Side chains at the interface between a minibinder and ThiS

The starting design is a helical minibinder of 91 residues, modelled with its second helix lying across exposed strands of its target, the thiamine biosynthesis protein ThiS from Saprospira grandis. No experimental measurements are used here: all structures and binding effects are computational predictions.

Target: MLQDSHTYAIKEPPKLLSSMPNAIQIFLNGQAMSCPQNYSLFQLLQQLKKENEGGLALALNQEVIPKALWANTFLKNQDQVLLITATQGG

Starting design: SPEEDEEKIKAILEEKISFLENGFAKSDDKLYRKAYIAVGIDALDEVKGSSELVRKLYEVILDIYNNADKPKKELDKDIKDFIEEVRKVLQ

In silico complex, binder last:
Amino acid sequence: MLQDSHTYAIKEPPKLLSSMPNAIQIFLNGQAMSCPQNYSLFQLLQQLKKENEGGLALALNQEVIPKALWANTFLKNQDQVLLITATQGG
Amino acid sequence: SPEEDEEKIKAILEEKISFLENGFAKSDDKLYRKAYIAVGIDALDEVKGSSELVRKLYEVILDIYNNADKPKKELDKDIKDFIEEVRKVLQ
């Protein structure tokens, strides 16, 4: 350790946080959002606080993904995710 | 206990099958219809080990899902018949 108190803190955020190479862009119900590389549909639901909510369906790029596959279905850049809930009629 | 397990199974099935039925009645969109069927699959998958009858119903709804691109009239009939069979289990 070469310098004491002044190297201590995380002082500034990354300059281009939204453009970091390990982040991808997806669309959730048409709304663009960033998420980490290798995120699963289950992890996306965890981020949304909906992983334990009943009456949900997920479609990825116009294809419905059954709940059993959510943890093993991974998002790619520009993926289109549709989250269908009990309060959304078709 | 077997009685508590049966009541838990019935509660899960009733909630999710009602969701499927209501969603199917409201939507003509193919993606949404498949999504509502998937909710029914998830419900039966959770309890498919409880009895041979429930496991058979799981296989039926999975087959309906895998053939959900067939004509709307045929799909509607299959879903109606399926819901009637599940409701017999709930009685």

On the binder's second helix, L31 rests against target A59, Q62 and L82, Y32 against L82, I84, G89 and G90, and V39 against G55 and A57. Binder F19, on the first helix, covers target G55, T85 and A86. Binder S27, Y36 and D42 form hydrogen bonds to the target backbone at G90, Q88 and K67, respectively.

Changes always refer to the binder. Each mutant is made from, and compared with, the best design so far, called the template.

How should K26T/S27L be ranked against the template for binding?

Result: Below it, by prediction. Both changes lie in the loop before the second helix. In the template, K26 grazes target G90 and S27 hydrogen-bonds to its backbone. Leucine has no hydroxyl to offer, which may matter, but the mutant has no reliable placement on the target, so its contacts are unknown.

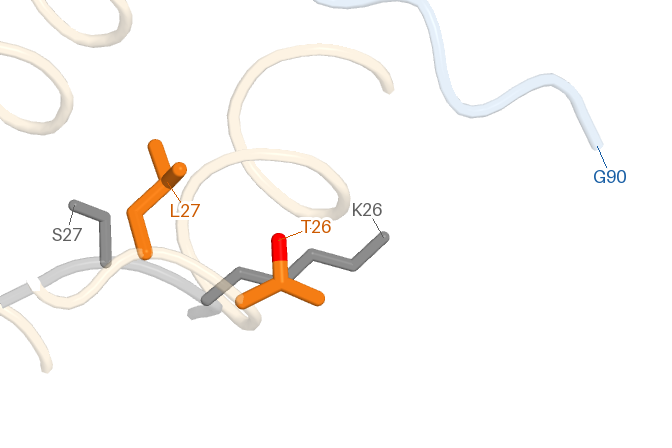
K26T/S27L near target G90, with old side chains gray, new ones orange and target residues blue. Only one of the repeated predictions is pictured each time, with dashes for its possible hydrogen bonds; only those that persist from model to model count as bonds in the text.

Should we expect K26E/L31Y/D42A to boost binding?

Result: No, a steep decline is predicted. Tyrosine puts a large ring where L31 meets target A59, Q62 and L82, alanine removes the carboxylate that bonds to target K67, and the charge at loop position 26 reverses. No dependable pose emerges, and any of these changes could be responsible.

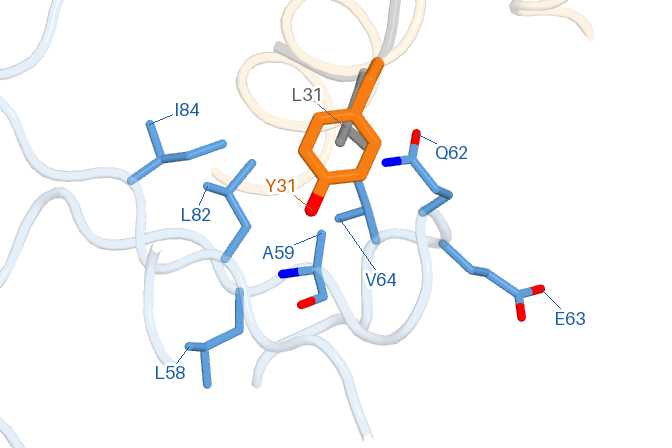
L31Y laid onto the template's pose, among target A59, Q62, V64 and L82.

Is L31F/Y32F a favourable change for binding?

Result: No, it is predicted to be strongly unfavourable. Both positions stay hydrophobic, yet the mutant cannot be placed with confidence. A rigid ring may fit poorly in leucine's place by target A59 and Q62, or position 32, beside target L82, I84 and G89, may miss its hydroxyl. Even conservative-looking changes can be costly.

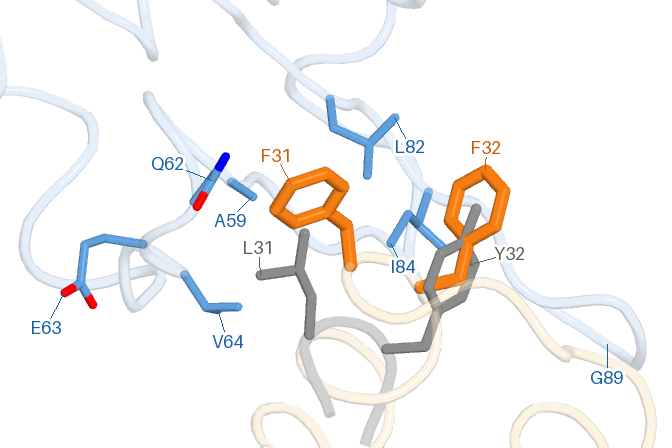
L31F/Y32F with target A59, Q62, L82, I84 and G89.

Could S18D/G23N/G49D give the binder a tighter hold?

Result: No, the predicted hold stays similar. None of the original residues has a lasting contact with the target. The aspartates on the first and second helices make none either, and N23 only brushes target A86. With so little altered at the interface, a tie is unsurprising, and the template stays.

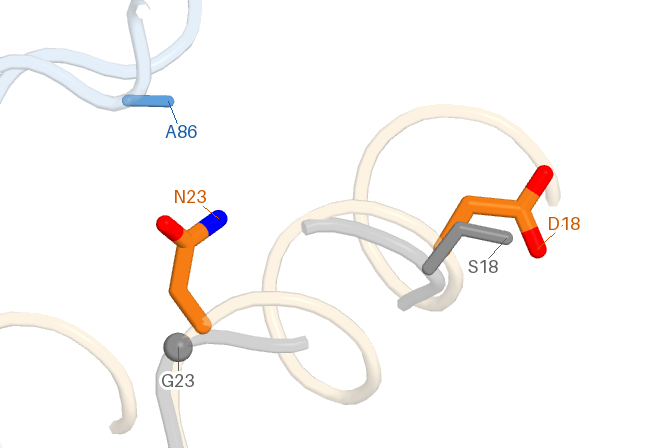
G23N and S18D, shown with target A86.

Which tag fits P2S/Y32E: better, worse or tie?

Result: Worse, by a wide predicted margin, and the pose becomes uncertain. P2, at the start of the first helix, has no regular target contact, whereas Y32 covers target L82 and I84. The likelier cause is replacing that ring with a charged group, which is costly to bury against hydrocarbon side chains.

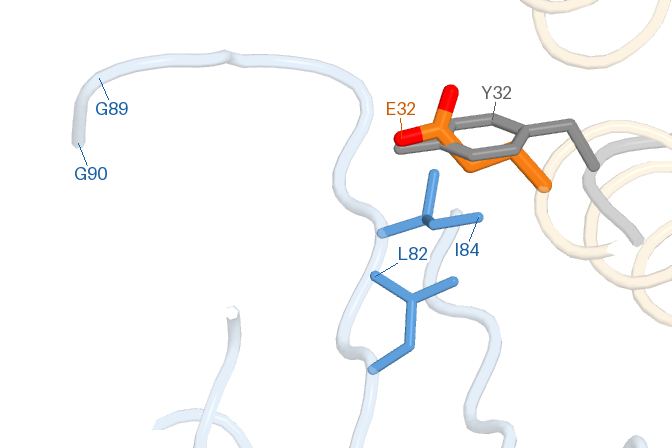
Y32E with target L82, I84, G89 and G90.

Is Y36L/D45W affinity-enhancing, affinity-reducing or affinity-neutral?

Result: Affinity-reducing in the prediction. Leucine cannot reproduce the hydrogen bond from Y36 to the backbone of target Q88. Farther along the second helix, tryptophan puts a large nonpolar ring at a position with no stable target contact. Either could hurt, and no trustworthy pose is available to separate them.

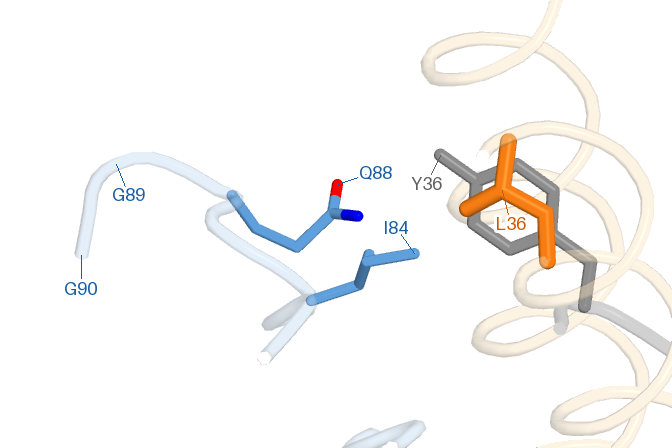
Y36L with target I84, Q88, G89 and G90.

Where should A35E/Y36V/D42F rank against the template?

Result: Below it in predicted binding, with no settled pose. A35 lightly touches target A57, V64 and I84, a nonpolar patch that seems ill suited to glutamate. The other changes remove the side chains that bond to the backbone at target Q88 and K67. All are on the second helix, and each is a plausible liability.

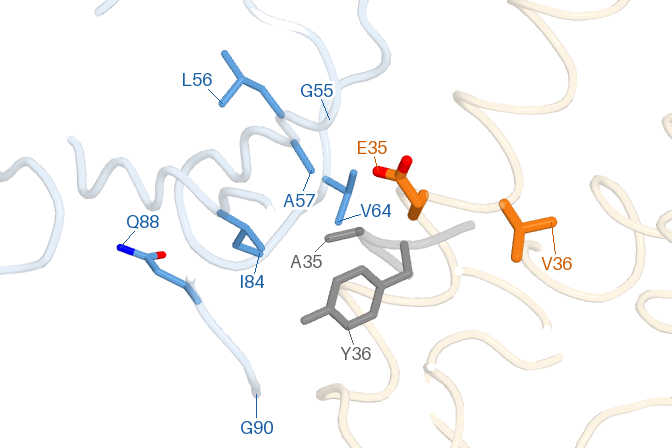
Y36V and A35E laid onto the template's pose, with target A57, V64, I84 and Q88.

Should we expect a boost in binding from K26S/A35W?

Result: No, expect a large decline. K26 has only a glancing contact with target G90 to lose. Tryptophan, however, puts the largest side chain where alanine faces target A57, V64 and I84. It may be too bulky to let the helix sit down, though the mutant's placement is too uncertain to confirm this.

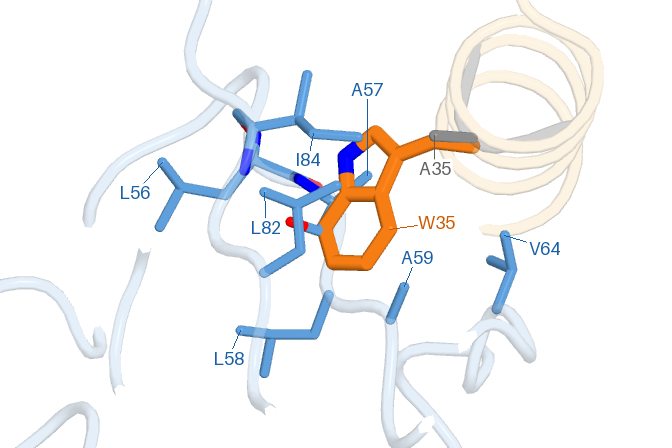
A35W laid onto the template's pose, with target A57, A59, V64, L82 and I84.

Would K16T/A35L/A38V be favourable for binding?

Result: Yes, it is predicted to be strongly favourable. Where A35 made only slight contact, L35 nestles against target A57, L58, A59, V64, L82 and I84. Position 38 trades a light touch on target V64 for firmer contact with A57, while T16 gives up lysine's faint contact with target G54 and G55.

The pose shifts as well. Binder F19 and V39 reach target I84, binder E15 meets A86, and binder D42 loses its hydrogen bond to the K67 backbone. The changes are not tested separately, but a reasonable inference is that leucine fills the nonpolar patch without glutamate's charge or tryptophan's bulk. This mutant becomes the template.

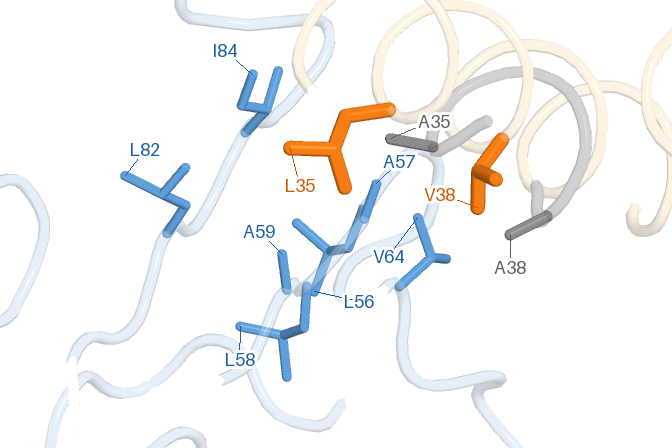
A35L and A38V with target A57, L58, A59, V64, L82 and I84.

Could V38M/V39F tighten the binder's hold?

Result: No, a much looser hold is predicted. M38 contacts target V64 in place of A57, and F39 adds target L56 and T85 to valine's contacts. Elsewhere, binder E15 leaves target A86, binder F19 leaves I84, and binder D42 loses a hydrogen bond it makes in this template to the G55 backbone. The larger side chains may prop the partners apart, gaining local contact at the expense of the overall fit.

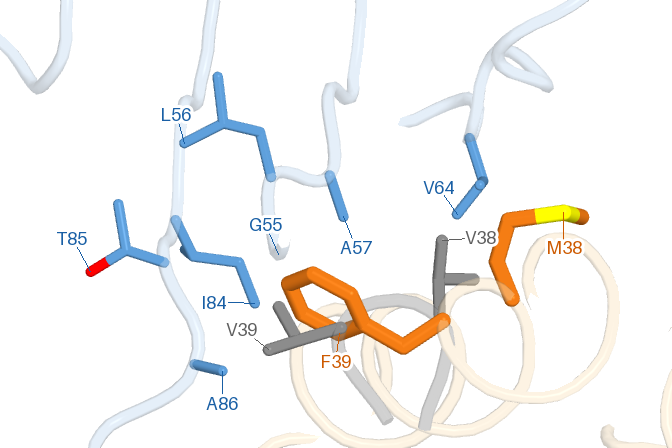
V39F and V38M with target G55, L56, A57, V64, I84 and T85.

Is F19Q/L31F best tagged better, worse or tie?

Result: Worse, with a large predicted loss and no convincing pose. F19 covers target I84, T85 and A86, and polar glutamine is probably a poor substitute for its flat, nonpolar ring. Phenylalanine also replaces L31 beside target A59 and Q62, as in an earlier losing mutant, so the loss cannot be assigned to position 19 alone.

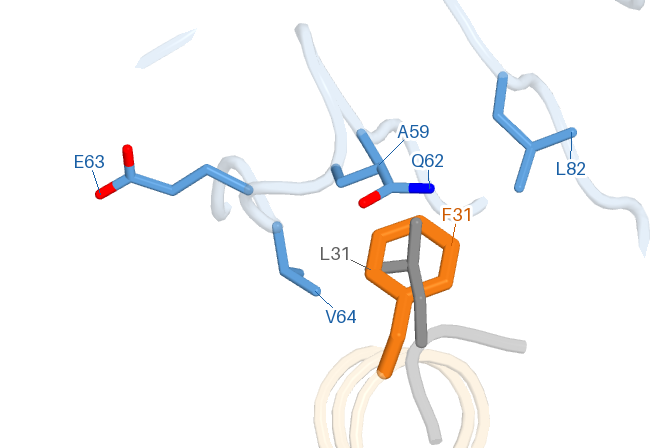
L31F with target A59, Q62, V64 and L82.

Does L31K/Y32N/Y65M enhance affinity, reduce it or leave it alone?

Result: It sharply reduces predicted affinity and leaves the binder's position unresolved. Lysine brings a charge to the contact with target A59 and Q62, and small, polar asparagine replaces the ring over L82 and I84. This loss of nonpolar surface probably matters more than the change to Y65, which only skims target V64 from the third helix.

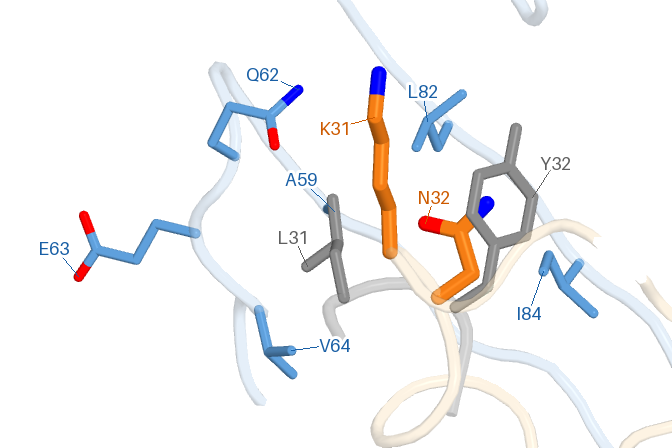
L31K and Y32N laid onto the template's pose, with target A59, Q62, L82 and I84.

How does L31I/K34I rank against the template?

Result: Far below it in predicted binding. I34 makes fuller contact with target V64 than lysine does, but I31 keeps only target Q62 and loses A59. Isoleucine branches closer to the backbone than leucine, so shape may matter here as much as hydrophobicity. These modest contact differences do not fully explain so large a drop.

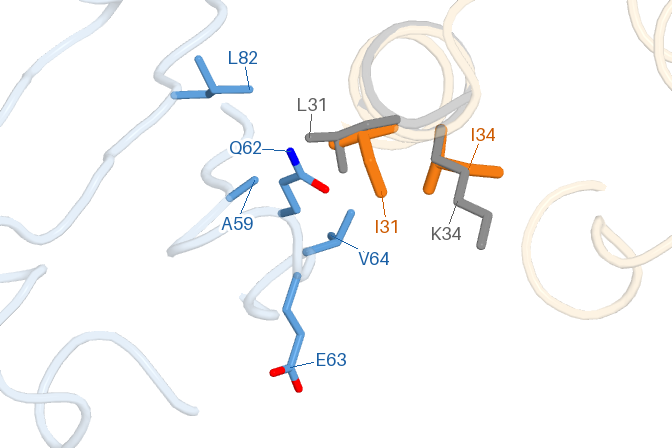
L31I and K34I with target A59, Q62, V64 and L82.

Should we expect S27E/D45E to improve binding?

Result: Yes, a boost is predicted. Neither loop position 27 nor position 45 on the second helix keeps a contact with the target, before or after. The serine's original bond to target G90 is already absent from this template. Glutamate suits helices better than aspartate, which might help at 45, but the contacts do not explain the gain. Both changes are carried forward.

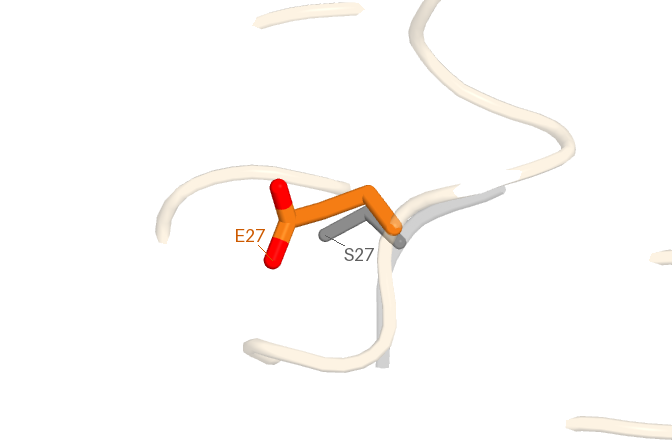
S27E, with no target residue close enough to be drawn.

Is E15K/V38L favourable for binding?

Result: Neutral, with about the same binding predicted. On the first helix, E15 only grazes target T87, whereas K15 lies against both A86 and T87. L38, like methionine before it, contacts target V64 in place of A57. A gain and a loss may cancel, or both changes may matter little. The template is unchanged.

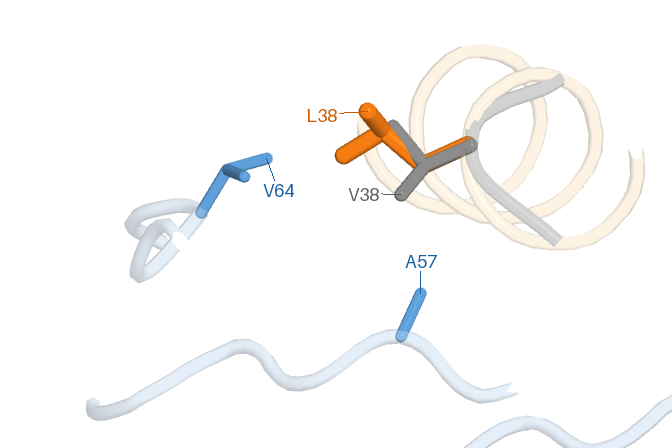
V38L with target A57 and V64, the template binder laid onto the mutant's pose.

Could E15K/G23N give a tighter hold on the target?

Result: Yes, a tighter hold is predicted. K15 again lies against target A86 and T87, plausibly through lysine's long hydrocarbon stem, and this time V38 is retained. N23 adds a light touch on target G89 where glycine had no regular contact. Each change has also appeared in a tied mutant, so neither can take sole credit. Both are kept.

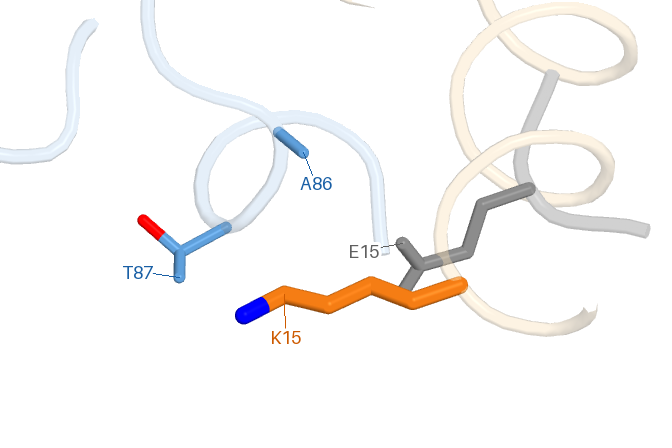
E15K with target A86 and T87.

The best design overall thus carries E15K/K16T/G23N/S27E/A35L/A38V/D45E. Its interface is modelled with confidence, and its predicted binding is far better than that of the starting design.

Final design: SPEEDEEKIKAILEKTISFLENNFAKEDDKLYRKLYIVVGIDALEEVKGSSELVRKLYEVILDIYNNADKPKKELDKDIKDFIEEVRKVLQ

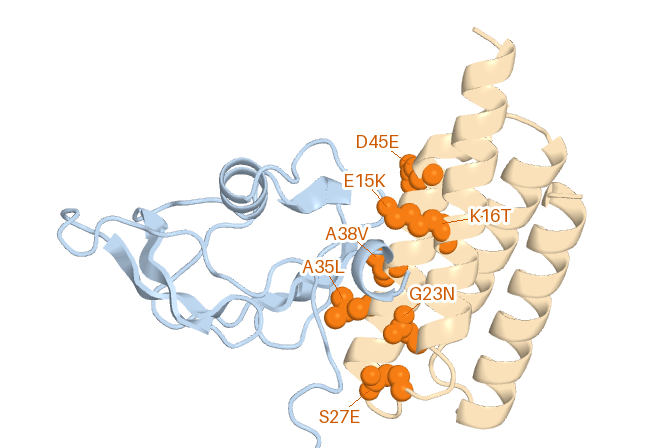
The whole final complex, with the target pale blue, the binder pale orange and side chains that differ from the start as orange spheres.

The predictions favour a hydrophobic face on the binder's second helix, sized to fit the target's strands. At its centre is binder L35, against target A57, L58, A59, V64, L82 and I84. Binder V38 and V39 flank it on target A57, L31 meets target A59 and Q62, Y32 covers target L82 and I84, and Y36 also leans on I84. From the first helix, aromatic F19 and long-chained K15 cover the target's stretch from I84 to G89.

Polar partners belong at the rim. In the final model, binder D42 hydrogen-bonds to the backbone of target G55 and L56 and forms a salt bridge with K67. Binder N22 bonds to the backbone of target G89, and binder E27 now bonds to target H6, a contact not seen when it was introduced.

Since every mutant combines changes, the advice on what to avoid is inferred. The predictions favour keeping leucine at 31 over even isoleucine, tyrosine at 32 and 36, phenylalanine at 19 and aspartate at 42. They disfavour charge at 31, 32 and 35, tryptophan at 35, and enlarging 38 and 39 together. The favoured binder fills the target's nonpolar patch with medium-sized aliphatic side chains and stops short of crowding it.